Student: What is the target, and where is its site?

Tutor: It is a heavy-metal-associated domain-containing protein from Pseudomonadota, possibly just one domain of it. The site spans a helix, a neighbouring strand and adjoining loops. The structures and binding changes we discuss are a computational model's predictions, not observations.

Student: The binder is a nanobody, and both chains are numbered sequentially.

Target: MKSIDLRVEGMTCASCVRHVNSALASVAGVDEVSIDLATGRVRVSGDADAQALVAALQDAGYPARREASAPEASKARGCGGGSCCCH

Starting binder: QVQLQESGGGLVQPGGSLRLSCAASGSSSDDNTMGWYRQTPGNQRELVATIDSDGTPDYADSLKGRFTISRENAENTVYLQMNSLKPEDTAIYYCKYIAYESPYYFRIYWGQGTQVTVSS

Predicted structure:
């Protein structure tokens, strides 16, 4: 079992987190997911492929990348404004 | 901590029916998704069906109308009714349980698998 850390952008509310959870749960090899909404970090445990995780999140509308330093300026393409964007 | 007990697999003739059951026990969560995946030798597990805690099902396109997923929330049990079975449905069927322990944490459990064989 291994852990993959991701940085996920656009998670601004609880509804966004549910969409991210749903996208990640669909990826083969995922055993456990932990999300830190304040930082946008997502920790995935199991045997899942990091590229598959990123692809699933991007398909759900959440820019993501494998563990890296914080992005330059925010590039979030998810929600805008105060209304929650998770569809 | 969640334990899954699968049952209902076996040998059946083409055109026959089977009903798989998977009961989840141990630490329980009111918010969960259950489902079935299947795997043939040399291939990855493929989705068969899932059903979330509000009862919304999702099925693989290739199984249209032959398989029905349902659940009993009071017993944390999911059922897969398989009708009009074909030899290509032969596989090991795995129960999947997603426990949403908080809005920010979930864990996935798998059963040990039950063999379904469709052959004369």
């Amino acid at each position: 079992m291994k852990s993959i850390d991701l940085r996920v952008e656009g998670m601004t509310c609880a509804s966004c987190v549910r969409h991210v959870n749903s996208a990640l749960a669909s990826v083969a090899g995922v055993d456990e997911v932990s999300i830190d909404l304040a930082t946008g970090r997502v920790r995935v445990s199991g045997d899942a492929d990091a590229q598959a995780l990123v692809a699933a999140l991007q398909d759900a509308g959440y820019p993501a990348r494998r563990e890296a330093s914080a992005p330059e300026a925010s590039k979030a393409r998810g929600c805008g404004g105060g209304s929650c964007c998770c569809h | 901590q969640v334990q899954l007990q699968e049952s209902g697999g076996g040998l059946v003739q083409p055109g026959g029916s089977l009903r798989l059951s998977c009961a989840a026990s141990g630490s329980s969560s009111d918010d969960n998704t259950m489902g079935w995946y299947r795997q043939t030798p040399g291939n990855q597990r493929e989705l068969v069906a899932t059903i979330d805690s509000d009862g919304t099902p999702d099925y693989a396109d290739s199984l249209k109308g032959r398989f029905t997923i349902s659940r009993e929330n009071a017993e944390n049990t999911v059922y897969l009714q398989m009708n009009s079975l074909k030899p290509e449905d032969t596989a090991i069927y795995y129960c999947k349980y997603i426990a949403y322990e908080s809005p920010y944490y979930f864990r996935i459990y798998w059963g040990q698998g039950t063999q379904v064989t469709v052959s004369s």

How do they meet?

Tutor: Through CDR3. Binder Tyr104, Phe106 and Ile108 form backbone hydrogen bonds with target Ile35, Val33 and Asp31, respectively, like neighbouring strands in a sheet. Binder Lys96 and Pro103 hydrogen-bond to the helix, while Tyr105 and Arg107 meet target Glu32.

Student: What happens with Y105I and F106E?

Tutor: Predicted binding is far weaker. Binder Tyr105 hydrogen-bonds to target Glu32, and Phe106 lies against target Asn21, Leu24, Ala25 and Val33. The candidate has no reliable pose, so I can only infer a cost from losing that hydroxyl or burying a charge.

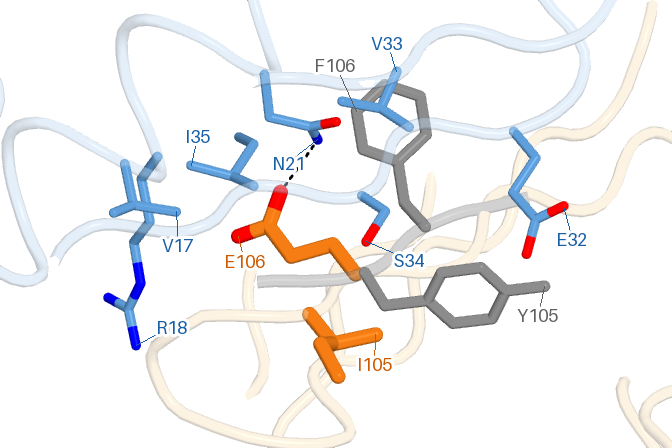
F106E and Y105I near target Asn21, Glu32 and Val33, with old side chains gray, new ones orange and target residues blue. Here and below, any dashes link polar atoms that lie close in one sampled model; some don't hold up in repeat predictions, and the text doesn't count them.

Student: And D31Q with R107Q?

Tutor: The candidate scores level with the incumbent, still the starting design. In CDR1, binder Asp31 grazes target Arg18, whereas glutamine finds no steady partner. Gln107 still rests on target Glu32 without arginine's salt bridge, suggesting that this charge pair is dispensable.

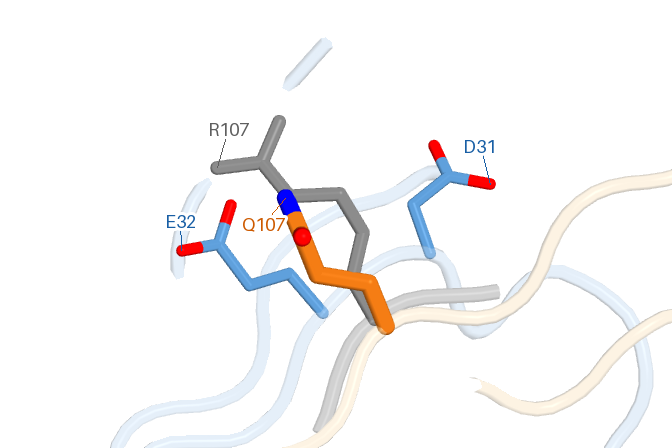
R107Q beside target Asp31 and Glu32.

Student: How about D31N and F106R?

Tutor: The modelled interface deteriorates sharply. No dependable pose emerges to show what replaces binder Asp31's light touch on target Arg18 or Phe106's packing. Arginine may be hard to accommodate between helix and strand, but neither change is tested alone.

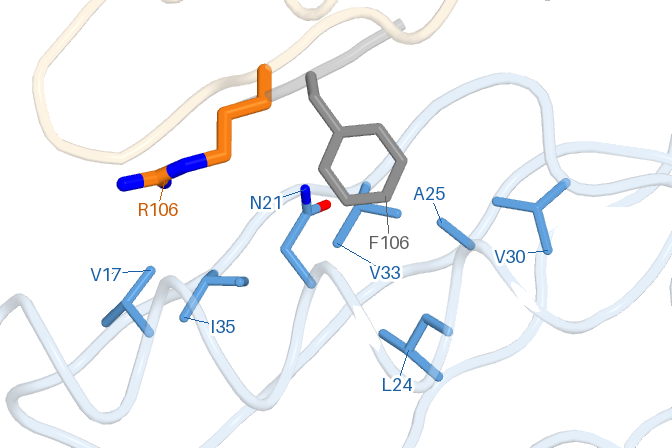
F106R among target Asn21, Leu24, Ala25 and Val33.

Student: What do Y104F and Y105N do?

Tutor: They are expected to reduce affinity. Phe104 keeps tyrosine's backbone bond and its packing on target Val17, Ile35 and Leu37. Asn105 hydrogen-bonds to target Ser34 instead of Glu32 and loses the ring's packing. Binder Pro103 also loses its bond to target Asn21, and binder Glu101 nears target Glu32, where like charges may repel.

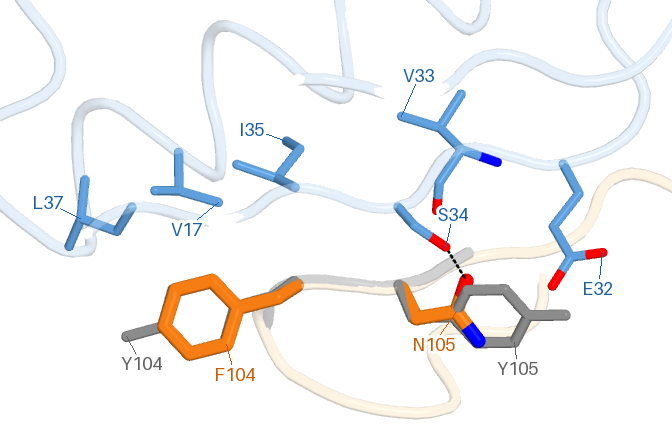
Y104F and Y105N by target Val17, Glu32, Ser34, Ile35 and Leu37.

Student: Suppose we combine K96Y, P103A and Y104L?

Tutor: That is inferior by the score. In the incumbent, Lys96 bonds to target Ala25's backbone, Pro103 to target Asn21, and Tyr104 covers a hydrophobic patch. The new pose is too uncertain to say which contacts survive.

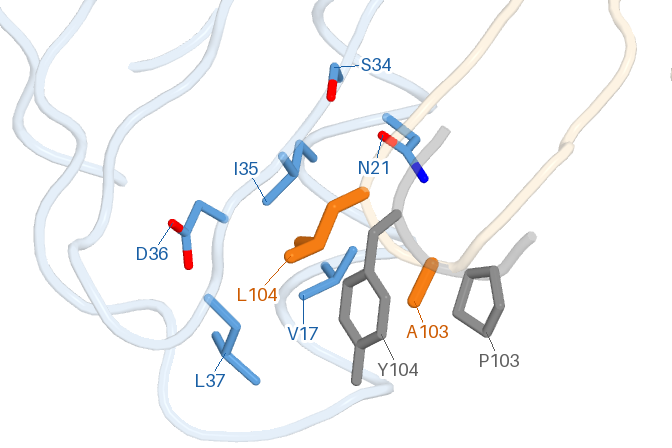
Y104L and P103A laid onto the earlier design's pose, near target Val17, Asn21, Ile35 and Leu37.

Student: What about S29P with Y100F?

Tutor: Predicted binding is stronger, and this becomes the incumbent. Position 29 in CDR1 has no steady target contact either way, and Phe100 brushes target Asn21 as tyrosine does. Binder Phe106 adds packing on target Val30. Proline might stiffen its loop, but the contacts explain little.

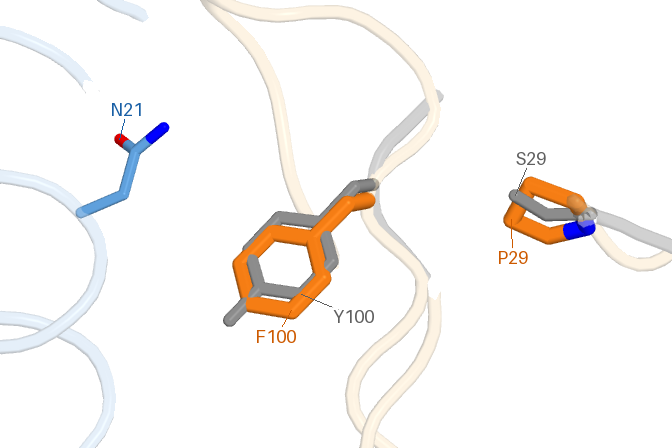
Y100F and S29P, with target Asn21.

Student: With those carried forward, how do I98M and Y104R fare?

Tutor: They score far below the incumbent. Binder residue 98 goes from grazing target Ala25 to packing on Val17. Arg104 leaves target Val17 and Ile35, and its backbone bond moves to Leu37. The pose shifts, costing binder Pro103 its bond to target Asn21 and Phe106 its contact with target Leu24 and Ala25. The strand pairing may be slipping out of register.

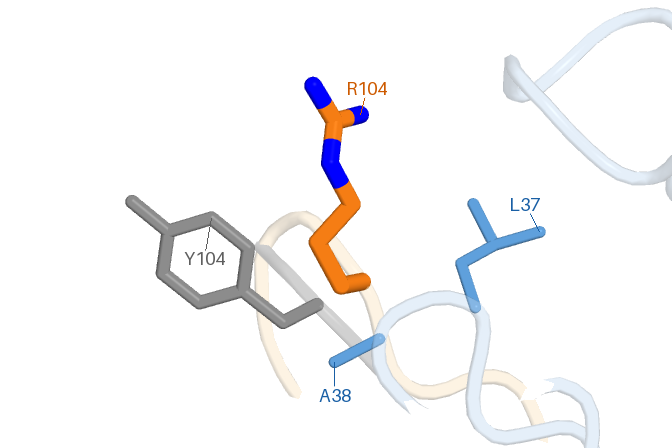
Y104R near target Leu37 and Ala38, with the old binder laid onto the new pose.

Student: And K96Y together with F106M?

Tutor: The modelled interface deteriorates. Tyr96 lacks lysine's hydrogen bond to target Ala25. Met106 keeps the backbone bond but loses phenylalanine's reach to target Leu24 and Val30. Binder Tyr37 and Arg45 gain contacts with target Ser26 and Ala28, apparently too little when binder Pro103 also loses its bond and Tyr104 its packing on target Ile35.

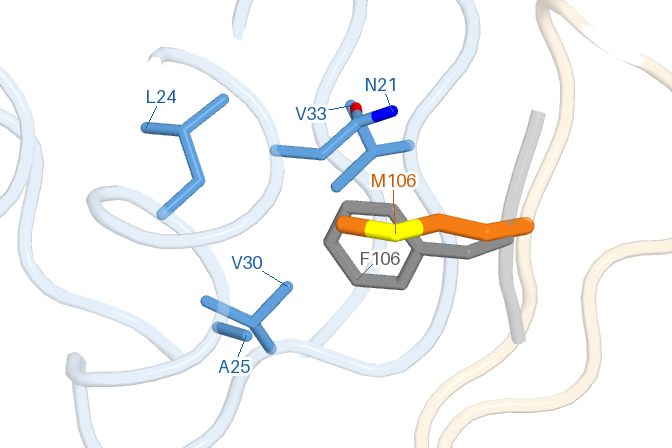
F106M among target Asn21, Leu24, Ala25, Val30 and Val33.

Student: What comes of P103A, F106L and R107P?

Tutor: They are expected to reduce affinity greatly, and no trustworthy pose results. In the incumbent, Pro103 and Phe106 hydrogen-bond to the target, while Arg107 only skims target Asp31 and Glu32. Proline restricts the backbone and lacks an amide hydrogen, so it could distort the paired strand.

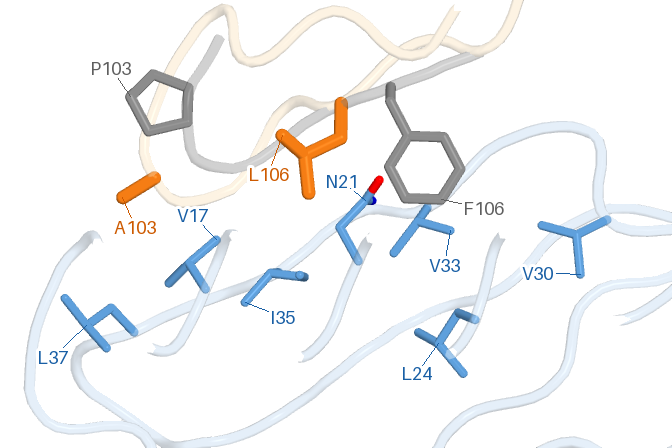
F106L and P103A near target Val17, Asn21, Leu24 and Val33.

Student: What if F106L comes with R107I and I108Y?

Tutor: Predicted binding is much weaker, again without a settled pose. Besides replacing Phe106 and the lightly engaged Arg107, this puts a large ring where Ile108 fits against target Ala25, Val30 and Asp31. Crowding is plausible but unproven.

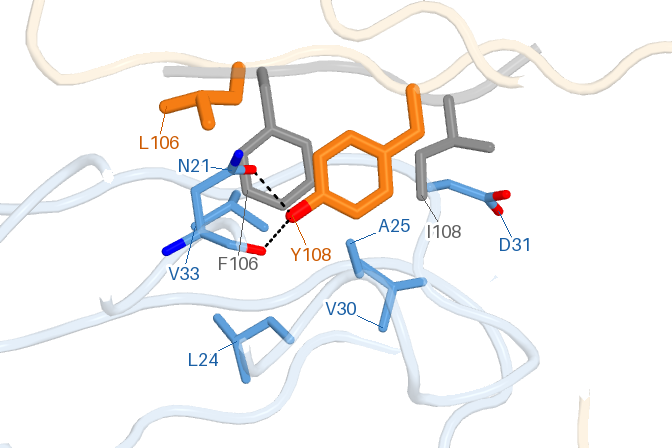
F106L and I108Y near target Leu24, Ala25, Val30 and Asp31.

Student: How do I98V and I108T compare?

Tutor: They score below the incumbent. Val98, like isoleucine, just brushes target Ala25. Thr108 keeps the backbone bond to target Asp31 and adds a hydrogen bond to Val30's backbone, but stops packing on Ala25 and Val30. That polar gain may not repay the lost hydrophobic contact.

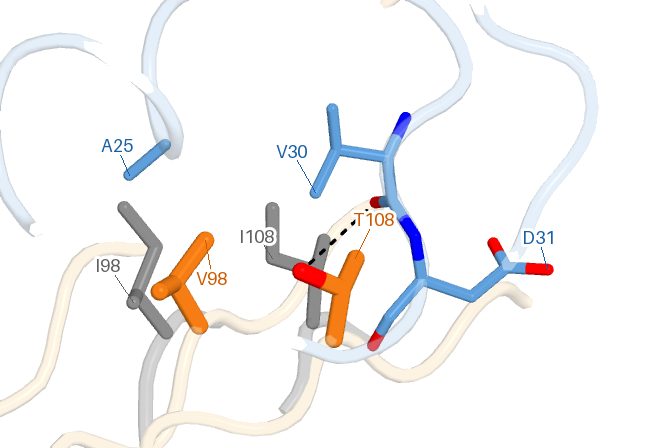
I108T and I98V beside target Ala25, Val30 and Asp31.

Student: And T33I with F106S?

Tutor: The modelled interface improves, giving a new incumbent. In CDR1, Ile33 lightly touches target Ser22, where threonine has no steady contact. Ser106 gives up the ring's packing but keeps the backbone bond to target Val33 and hydrogen-bonds to Asn21. Binder Phe100 now packs on target Arg18 and Asn21, and binder Asp31 forms a salt bridge with Arg18. A small side chain may let the binder settle against the helix, though the two changes share the credit.

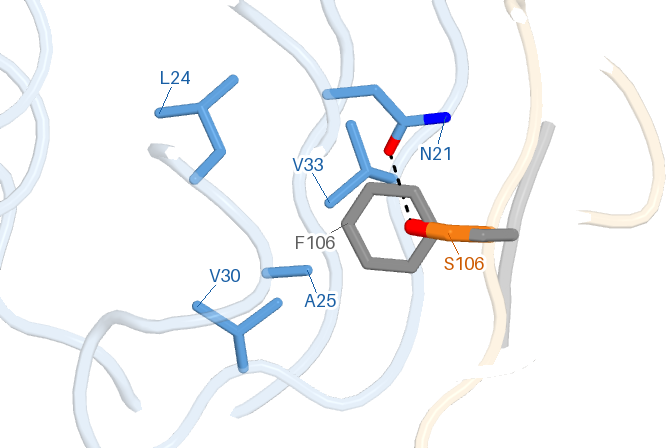
F106S among target Asn21, Leu24, Ala25, Val30 and Val33.

Student: From there, what do D31Y and P103L do?

Tutor: The candidate is inferior by the score. Leu103 keeps proline's contacts with target Ala14, Arg18 and Asn21 and adds Val17. However, binder Tyr31 cannot form aspartate's salt bridge with target Arg18, and binder Phe100 no longer packs on that arginine. Those losses probably outweigh the gain.

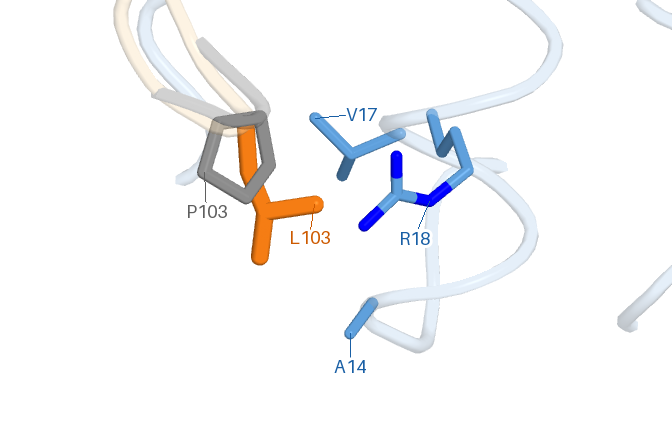
P103L beside target Ala14, Val17 and Arg18.

Student: What about D58E and S102T?

Tutor: Predicted binding is essentially unchanged, and the incumbent stays. Position 58 in CDR2 has no steady target contact with either acid, and Thr102 grazes target Asn21 just as serine does.

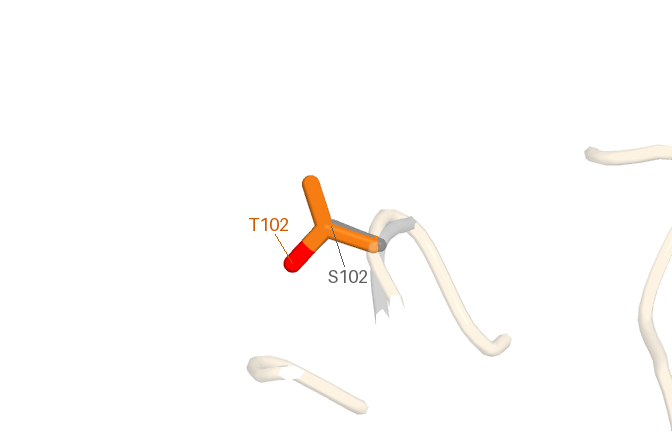
S102T, with no target residue close enough to be drawn.

Student: And P103M with I108W?

Tutor: The pair scores far below the incumbent. Trp108 keeps isoleucine's contacts, reaches target Leu24 and Val33, and hydrogen-bonds to Asn21. Yet Met103 retains only target Ala14, losing Arg18 and the backbone bond to Asn21. Binder Tyr37 gains packing on target Ala25, but Ile98 loses it, and Phe100 leaves target Ser22. The bulky ring may wedge the loop off the helix.

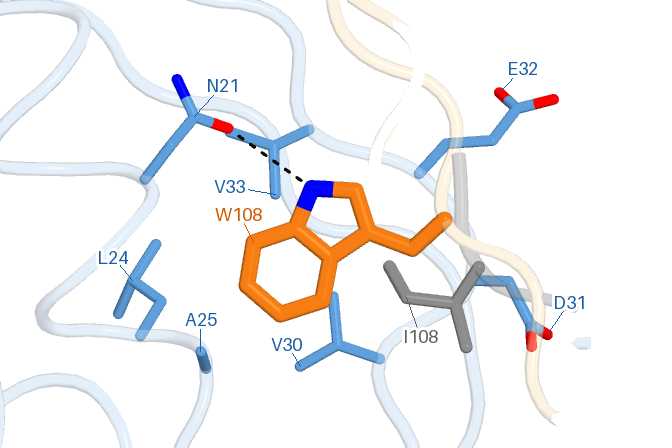
I108W among target Asn21, Leu24, Ala25, Val30, Asp31 and Val33.

Student: How do Y104H and R107K fare?

Tutor: They score about even with the incumbent and are not kept. His104 preserves the backbone bond to target Ile35 and packs there instead of on Val17 and Leu37. Lys107 touches target Glu32 without arginine's salt bridge. Both positions seem to allow some variation.

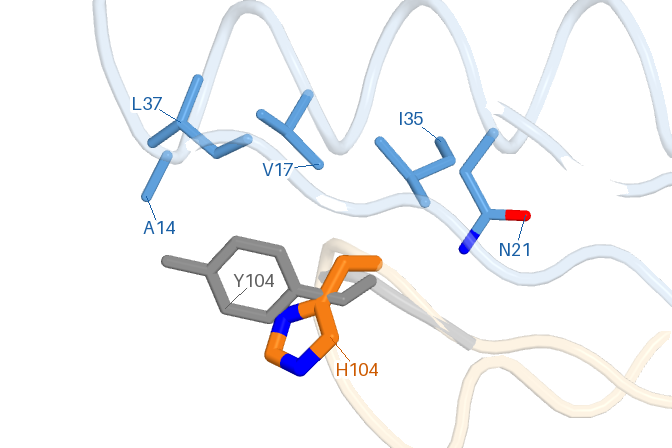
Y104H near target Val17, Ile35 and Leu37.

Student: What happens with I98V, P103D and Y105N?

Tutor: They are expected to reduce affinity. Val98 still packs on target Ala25. Asp103 retains the backbone bond to target Asn21 but not proline's packing on Ala14 and Arg18. Asn105 hydrogen-bonds to target Glu32 and Val33's backbone, but lacks tyrosine's packing on Glu32 and Ser34. Hydrogen bonds alone seem not to replace close surface contact.

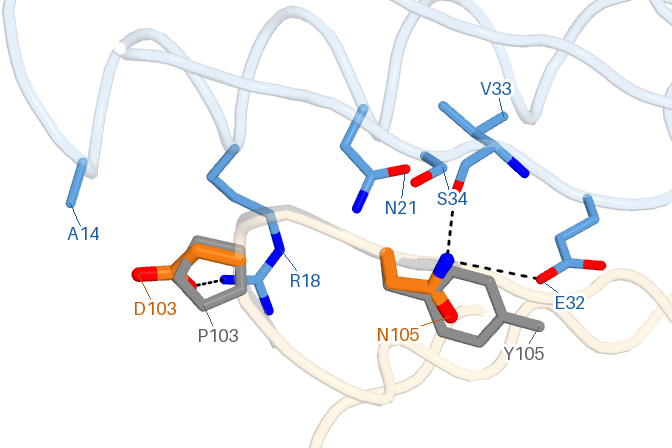
P103D and Y105N near target Ala14, Arg18, Asn21, Glu32 and Ser34.

Student: And S28T, G55Y and T56R?

Tutor: The candidate is superior by the score and becomes the incumbent. Neither position 28 in CDR1 nor positions 55 and 56 in CDR2 touch the target steadily, before or after, so contacts do not explain the gain.

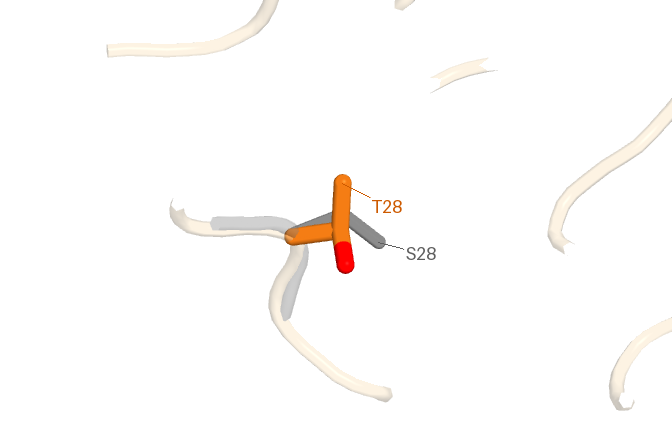
S28T, with no target residue close enough to be drawn.

Student: Which design is best overall?

Tutor: That one, carrying S28T, S29P, T33I, G55Y, T56R, Y100F and F106S. Its predicted binding is far stronger than the starting design's, and its modelled interface is moderately confident.

Final binder: QVQLQESGGGLVQPGGSLRLSCAASGSTPDDNIMGWYRQTPGNQRELVATIDSDYRPDYADSLKGRFTISRENAENTVYLQMNSLKPEDTAIYYCKYIAFESPYYSRIYWGQGTQVTVSS

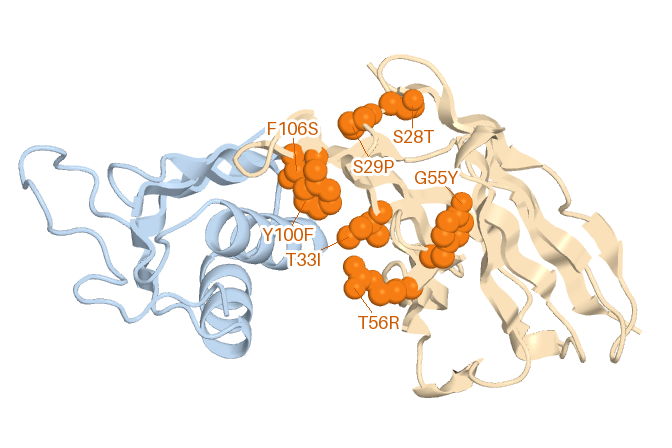
The final complex, with the target pale blue, the binder pale orange and side chains that differ from the start as orange spheres.

Student: So what does this target want from a binder?

Tutor: The predictions favor a CDR3 whose backbone at 104, 106 and 108 pairs with target Ile35, Val33 and Asp31. They favor a ring at 104, tyrosine at 105 over target Glu32 and Ser34, and a moderately sized hydrophobic isoleucine at 108. At 106, phenylalanine is workable, but the best design has a small serine bonding to target Asn21. Position 107 tolerates glutamine or lysine.

Along the helix, they favor binder Lys96 and Ile98 at target Ala25, Phe100 and Pro103 packing around target Arg18, and binder Asp31 pairing with that arginine's charge.

They disfavor charge at 106, arginine at 104, proline at 107, large rings or threonine at 108, and replacing Pro103 or Tyr105. Every candidate combines changes, so each preference remains an inference.